# Mutating a minibinder against an ASCH domain-containing protein

The starting design is a 63-residue minibinder modelled against an ASCH domain-containing protein from Leptotrichiaceae.

Target sequence: MNINQIIETYLKSLSEEERENTHIERYSFGNTTEMEDELALLVAKGEKKATTSLLALYDPDNERIPEKGDLNIILDSKGNEVCVTRNTRIYSVPFREVSENHAFMEGEGDKSLDYWRKVHIKFFKEEFGDKFNEDMEVLCEEFELVKL

Starting binder: MVKVEVEPVEDLGRPSYRITVRDVDTGEEVTVIVPPYYVDAAGRPFLRIRDTRARRLLRKALQ

Here is the predicted structure of the unmutated complex.
Amino acid sequence: MNINQIIETYLKSLSEEERENTHIERYSFGNTTEMEDELALLVAKGEKKATTSLLALYDPDNERIPEKGDLNIILDSKGNEVCVTRNTRIYSVPFREVSENHAFMEGEGDKSLDYWRKVHIKFFKEEFGDKFNEDMEVLCEEFELVKL
Amino acid sequence: MVKVEVEPVEDLGRPSYRITVRDVDTGEEVTVIVPPYYVDAAGRPFLRIRDTRARRLLRKALQ
């Protein structure tokens, strides 16, 4: 799959202003090489359509927060480009208020909220330690594969 | 000891940086390509890294 061709074809479908204002990032999901590979494959299969990050990771005075329309080049643990997604919805909620539908869209495990909560509590505690609590705001990003 | 290598590259038609972070003691390594999207209050380029492993290794390098 040629990622540059996918992106170029998609951008040509946009107006010049939209093309110039489209942000493109590249990154991987997860905090281990195994998770990075697994989650990238779930996105490429169309099974993972959302992700969650702690809003506290962003400094809104100095950083751009992901937006609807952003393109994302999803990487595996070796930095290979796996697929391209486009953000379709961005919103924030306290961690404890993340919905069953969002957990289902994340596509992990049995796609249940219980599984999602166990994994993400562990993940955020590993990242933030004792500072993590369930009242902290999370950024929920929904996305779809760009297929052309 | 964590070694950090930074290489200017062009990516997606814009100036970017390839950053390789390697923990020489454990052998863990990650490479990311980041554009200079943001500036700090003094107008200097600011690199945002979404990759959790890269952030962890870079944080270790700064300690």

The binder's Asp11, Leu12, Arg14, Ile33 and Tyr37 gather around the target strand carrying Ile24 and Arg26. From a binder loop, Arg48 rests against target Tyr58 and Glu63, while Arg50 forms salt bridges with target Glu25 and Glu141. The binder's helix sets Thr52, Arg53 and Arg56 beside target Asn31.

All structures and mutation effects here come from computational prediction, not from measurement. Each trial is compared with the parent sequence, the best design up to that point.

## Trial 1: R14V, Y38E, R53V

What happens when two arginines become valines and a loop tyrosine becomes glutamate?

Prediction: The modelled interaction gets much weaker. In the parent, Arg14 hydrogen-bonds to the backbone of target Ile24, and Arg53 pairs with target Glu36. Valine's side chain can do neither, but the variant cannot be placed reliably, and no single mutation can be blamed.

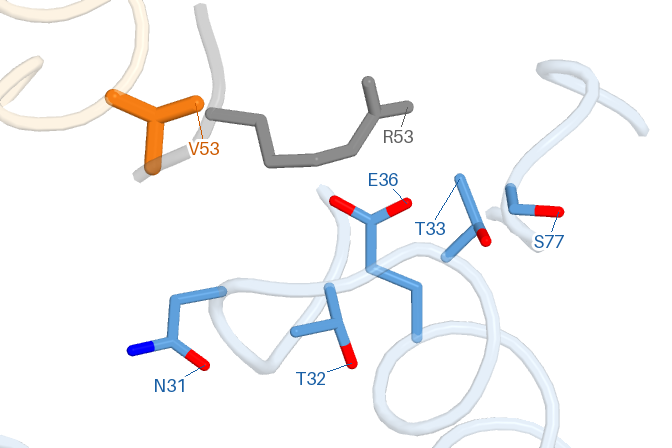
R53V on the parent pose, with the old side chain gray, the new one orange, and target Asn31, Thr32, Thr33 and Glu36 blue. Throughout, dashed lines are the polar contacts of just the one model drawn; the text goes by what most predictions agree on, which may be fewer bonds.

## Trial 2: Y38N, R48I, R56T

How does the binder fare with smaller, neutral residues at these sites?

Prediction: The combination is expected to hurt, and its pose is uncertain. Arg48 and Arg56 hydrogen-bond to the target backbone at Arg64 and Asn31, respectively, so losing these long donors may contribute.

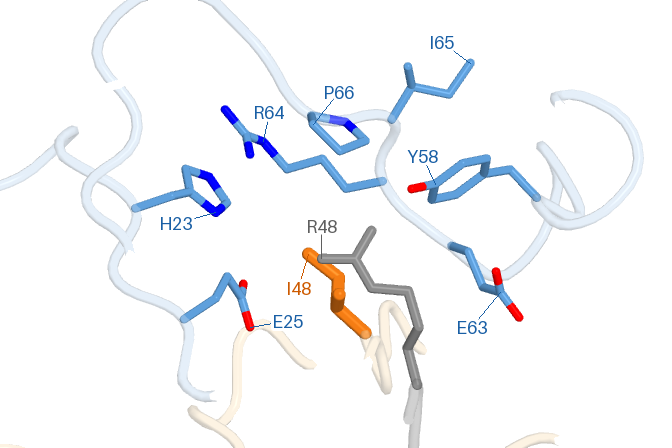
R48I near target Tyr58, Glu63 and Arg64.

## Trial 3: R50M

What does methionine do in place of this loop arginine?

Prediction: It is predicted to diminish binding sharply, leaving no dependable pose. Arg50 lies against target Tyr27 while pairing with Glu25 and Glu141. Methionine is also long and flexible, which suggests that the missing charge matters.

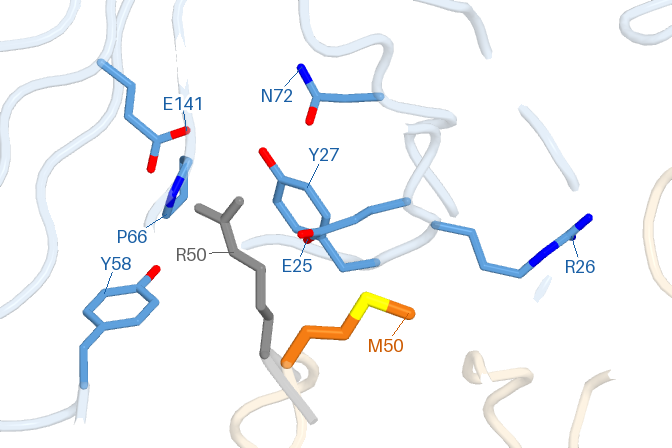
R50M on the parent pose, near target Glu25, Tyr27 and Glu141.

## Trial 4: Y38A, D40E, R50V

What follows from changing these loop residues together?

Prediction: They are expected to hurt badly, and the binder's placement becomes unclear. Neither Tyr38 nor Asp40 touches the target consistently, making the loss of Arg50's salt bridges the leading suspect.

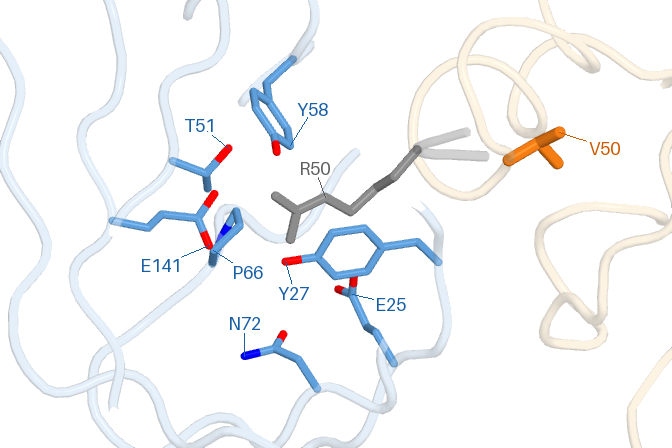
R50V on the parent pose, near target Glu25, Tyr27 and Glu141.

## Trial 5: Y38E

What does this glutamate do alone?

Prediction: It is predicted to be harmless, without displacing the parent. Neither side chain engages the target steadily, though Arg14 and Arg48 lose some contact elsewhere. This points to R14V, R53V or both as the trouble in trial 1.

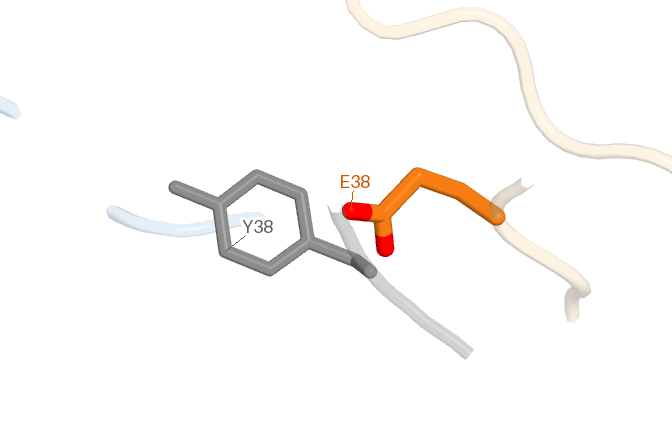
Y38E with the old binder laid onto the new pose and no target residue close enough to draw.

## Trial 6: R50V

How does this valine fare by itself?

Prediction: The modelled interaction gets weaker, with no reliable pose. Like methionine, valine cannot pair with the target's glutamates. The drop is smaller than in trial 4, so the other mutations there may add to the damage.

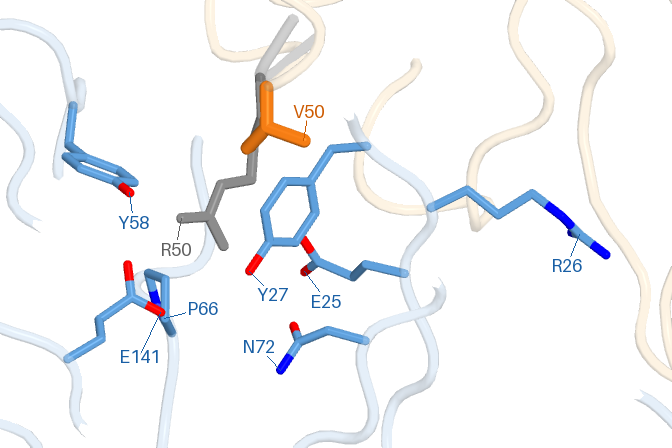
R50V near target Glu25, Tyr27 and Glu141.

## Trial 7: I33E, R48F, R50I

What if a strand residue turns acidic and two loop arginines turn hydrophobic?

Prediction: The set is predicted to be very harmful. It removes Ile33, which leans on target Arg26, and two positive charges facing target glutamates. Poorer charge pairing is plausible, but there is no trustworthy pose to check.

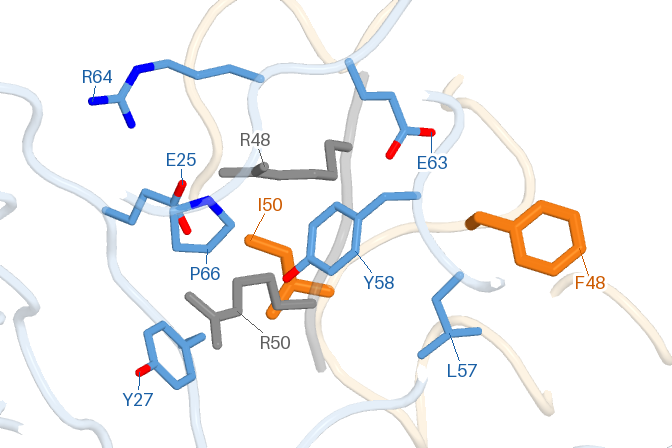
R50I and R48F on the parent pose, near target Glu25, Tyr27, Tyr58 and Glu63.

## Trial 8: V39M, F46P, R53K

How do two loop mutations combine with a lysine in the helix?

Prediction: The modelled interaction is essentially unchanged, and the parent stays. Positions 39 and 46 have little target contact before or after. Lys53 loses arginine's hold on target Asn31, Thr32, Thr33 and Glu36, while Arg14 gains a backbone hydrogen bond to target Thr22. Arg53's contacts therefore seem dispensable here, or compensated.

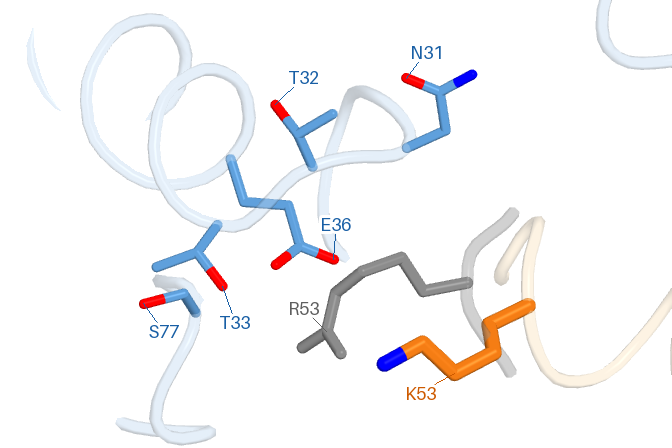
R53K near target Asn31, Thr32, Thr33 and Glu36.

## Trial 9: L12V, R50N, R55K

What comes of shortening these three side chains?

Prediction: Predicted binding falls steeply, and the pose is unresolved. In the parent, Leu12 sits on target Ile24 and Ile73, and Arg55 only grazes target Leu57. Asparagine is polar but lacks Arg50's reach and charge, which fits the earlier losses without isolating the cause.

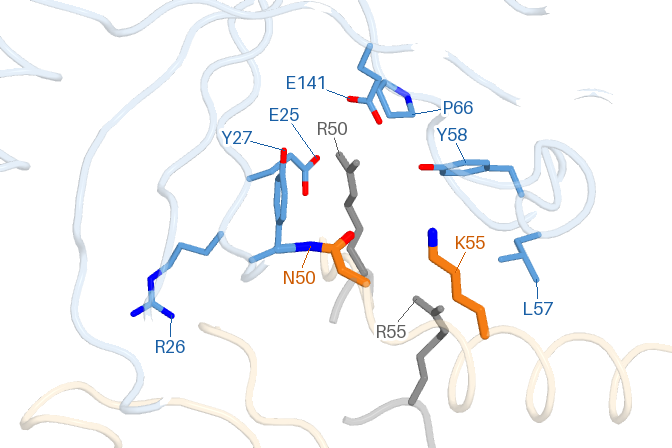
R50N and R55K near target Glu25, Tyr27, Leu57 and Glu141.

## Trial 10: L12F, Y38K, F46R

What do a phenylalanine and two basic residues do in the loops?

Prediction: Together they are predicted to boost binding, and the variant becomes the parent sequence. The pose shifts. Phe12 keeps leucine's contact with target Ile24 and trades Ile73 for the target helix at Asn4, Ile7 and Glu8. Arg14 now hydrogen-bonds to the target backbone at Arg19 and Thr22. Lys38 has no stable partner and Arg46 only brushes target Asn62, so the larger ring is an attractive explanation, though untested alone.

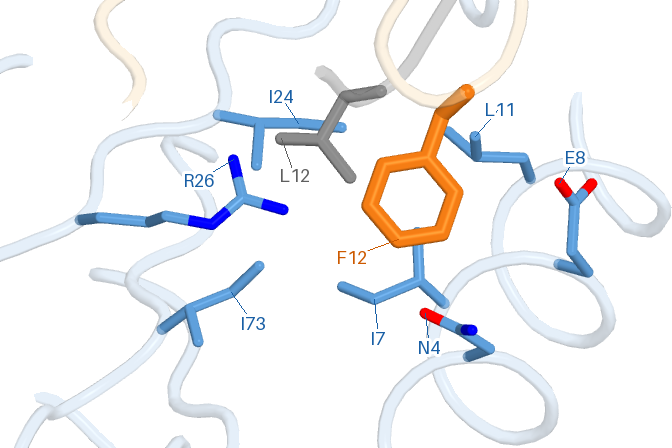
L12F near target Asn4, Ile7, Glu8 and Ile24.

## Trial 11: T52A

What happens when this helix threonine is trimmed to alanine?

Prediction: The mutation is expected to hurt. In the shifted pose, Thr52 hydrogen-bonds to target Ser28, Glu36 and the Gly30 backbone. Alanine has no hydroxyl, and its packing against target Asn31 and Phe123 apparently falls short in this parent.

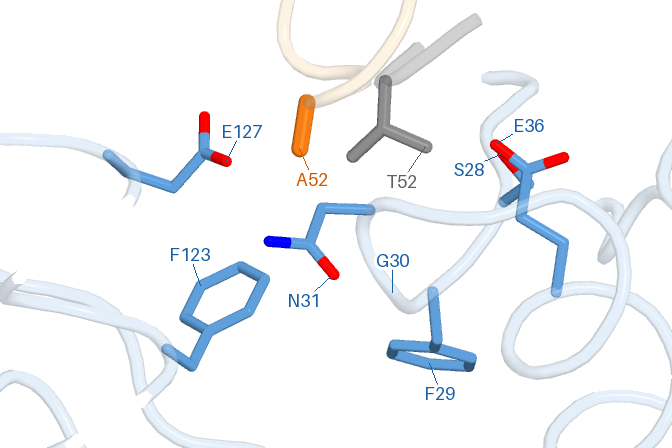
T52A near target Ser28, Gly30, Asn31, Glu36 and Phe123.

## Trial 12: R56Q

How does glutamine compare with arginine one helical turn along?

Prediction: The modelled interaction weakens. Arg56 lies against target Asn31 and forms a salt bridge with Glu36. Glutamine only skims Asn31, so lost reach and charge probably explain the decline.

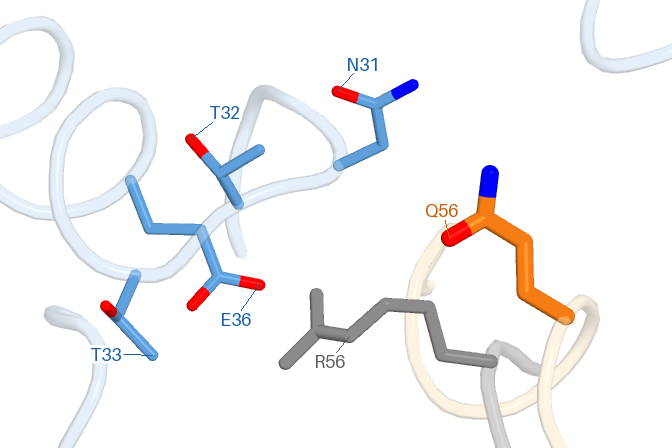
R56Q near target Asn31 and Glu36.

## Trial 13: Y37S

What if this loop tyrosine shrinks to serine?

Prediction: The mutation is predicted to be helpful and is carried forward. Tyr37 presses on target Asn62, Glu63 and Arg64, whereas serine makes only glancing contact. However, neighbouring Lys38 gains a salt bridge with target Glu63 as Arg48 loses its own. Removing the ring may let the loop settle more favorably.

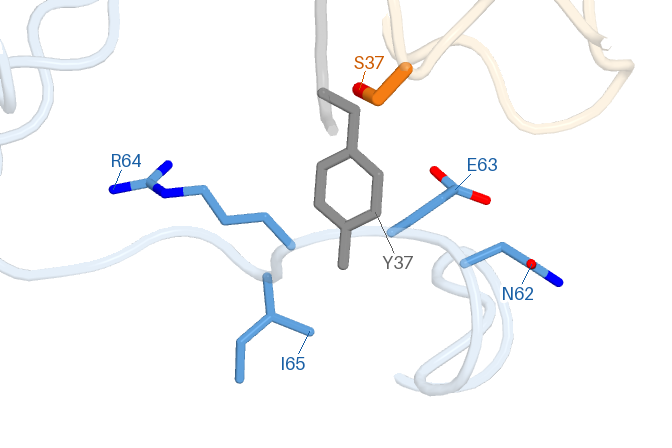
Y37S near target Asn62, Glu63 and Arg64.

## Trial 14: R59K

How does lysine compare with arginine at this helix position?

Prediction: The swap is predicted to be harmless, and the parent is retained. Both residues form a salt bridge with target Glu127 and hydrogen-bond to its backbone, so either positive group seems adequate.

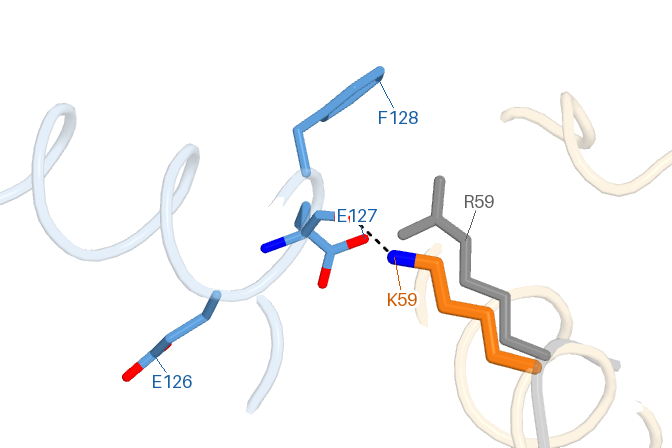
R59K near target Glu126, Glu127 and Phe128.

## Trial 15: P35V

What follows when a loop proline becomes valine?

Prediction: The modelled interaction gets far weaker. Pro35 touches target His23 and Glu25, but valine keeps only His23, and Lys38 loses its salt bridge to target Glu63. Proline's restricted backbone may hold this loop in a useful shape.

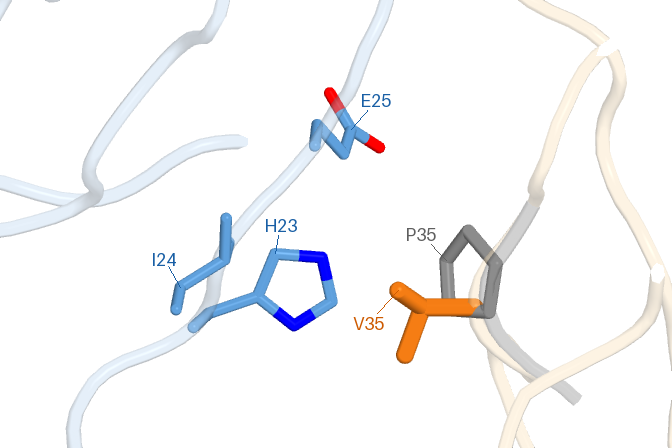
P35V near target His23, Ile24 and Glu25.

## Trial 16: T52A

What does this alanine do in a parent carrying Ser37?

Prediction: This time it is expected to help, and it joins the parent sequence. Hydrogen bonds to target Ser28 and Gly30 give way to packing against Asn31, while Lys38 gains a hydrogen bond to the backbone of target Leu57. Only Y37S separates this parent from that of trial 11. Here Thr52 already lacks its bond to target Glu36, so its hydroxyl may cost less to remove.

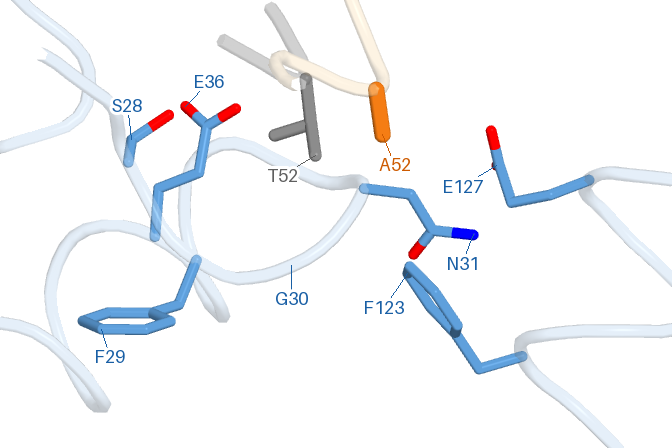
T52A near target Ser28, Gly30 and Asn31.

## Trial 17: S37N

How does asparagine fare in place of the loop serine?

Prediction: It is predicted to diminish binding greatly. Ser37 now rests on target Glu63, which asparagine merely brushes, and Lys38 loses its bond to target Leu57. Together with the tyrosine result, this suggests that the site suits a small residue.

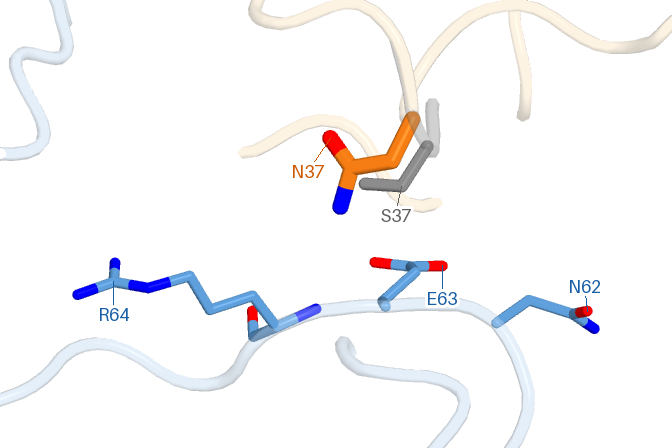
S37N near target Asn62, Glu63 and Arg64.

## Trial 18: R55V

What does valine do in place of this helix arginine?

Prediction: It is expected to hurt severely. In this parent, Arg55 forms a salt bridge with target Glu127, while valine makes no lasting contact. The lost charge is a likely cause, perhaps compounded by valine's poor fit in helices.

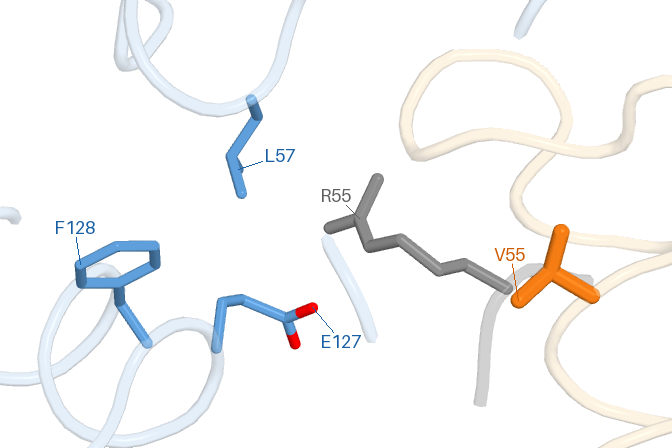
R55V near target Leu57, Glu127 and Phe128.

## The resulting design and what the target wants

The best design comes from trial 16 and carries L12F, Y37S, Y38K, F46R and T52A. Its interface is confidently modelled, and its predicted interaction is far stronger than the starting design's.

Final binder: MVKVEVEPVEDFGRPSYRITVRDVDTGEEVTVIVPPSKVDAAGRPRLRIRDARARRLLRKALQ

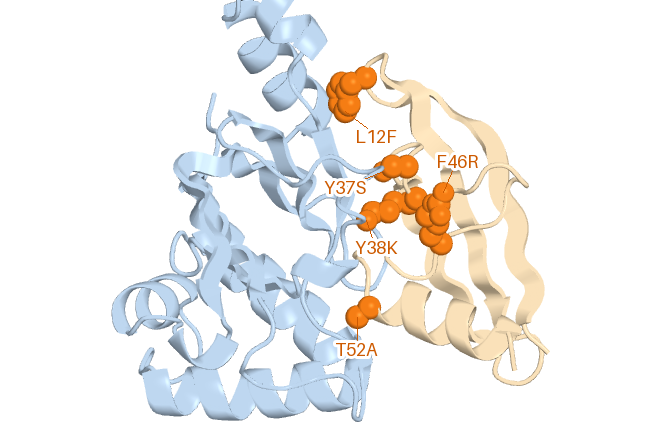
The final complex, with the target pale blue, the binder pale orange and the side chains that differ from the start as orange spheres.

The predictions favor long, positive side chains facing the target's glutamates, most clearly Arg50 at target Glu25 and Glu141, and Arg55 at target Glu127. Arginine is also preferred over glutamine at binder position 56, beside target Asn31. Lysine appears tolerated at positions 53 and 59.

Around the target strand, the favored design pairs Asp11 with target Arg26, bonds Arg14 to the target backbone, and sets aromatic Phe12 against target Ile7 and Ile24. In the loop, it has rigid Pro35, small Ser37 and positive Lys38, which pairs with target Glu63. The separate contributions of Phe12 and Lys38 remain unknown.

The predictions argue against neutral replacements at binder positions 50, 55 and 56, valine at 35, and bulk at 37. Alanine at 52 is favored only once Ser37 is present, so a rejected mutation can deserve another trial when its parent changes.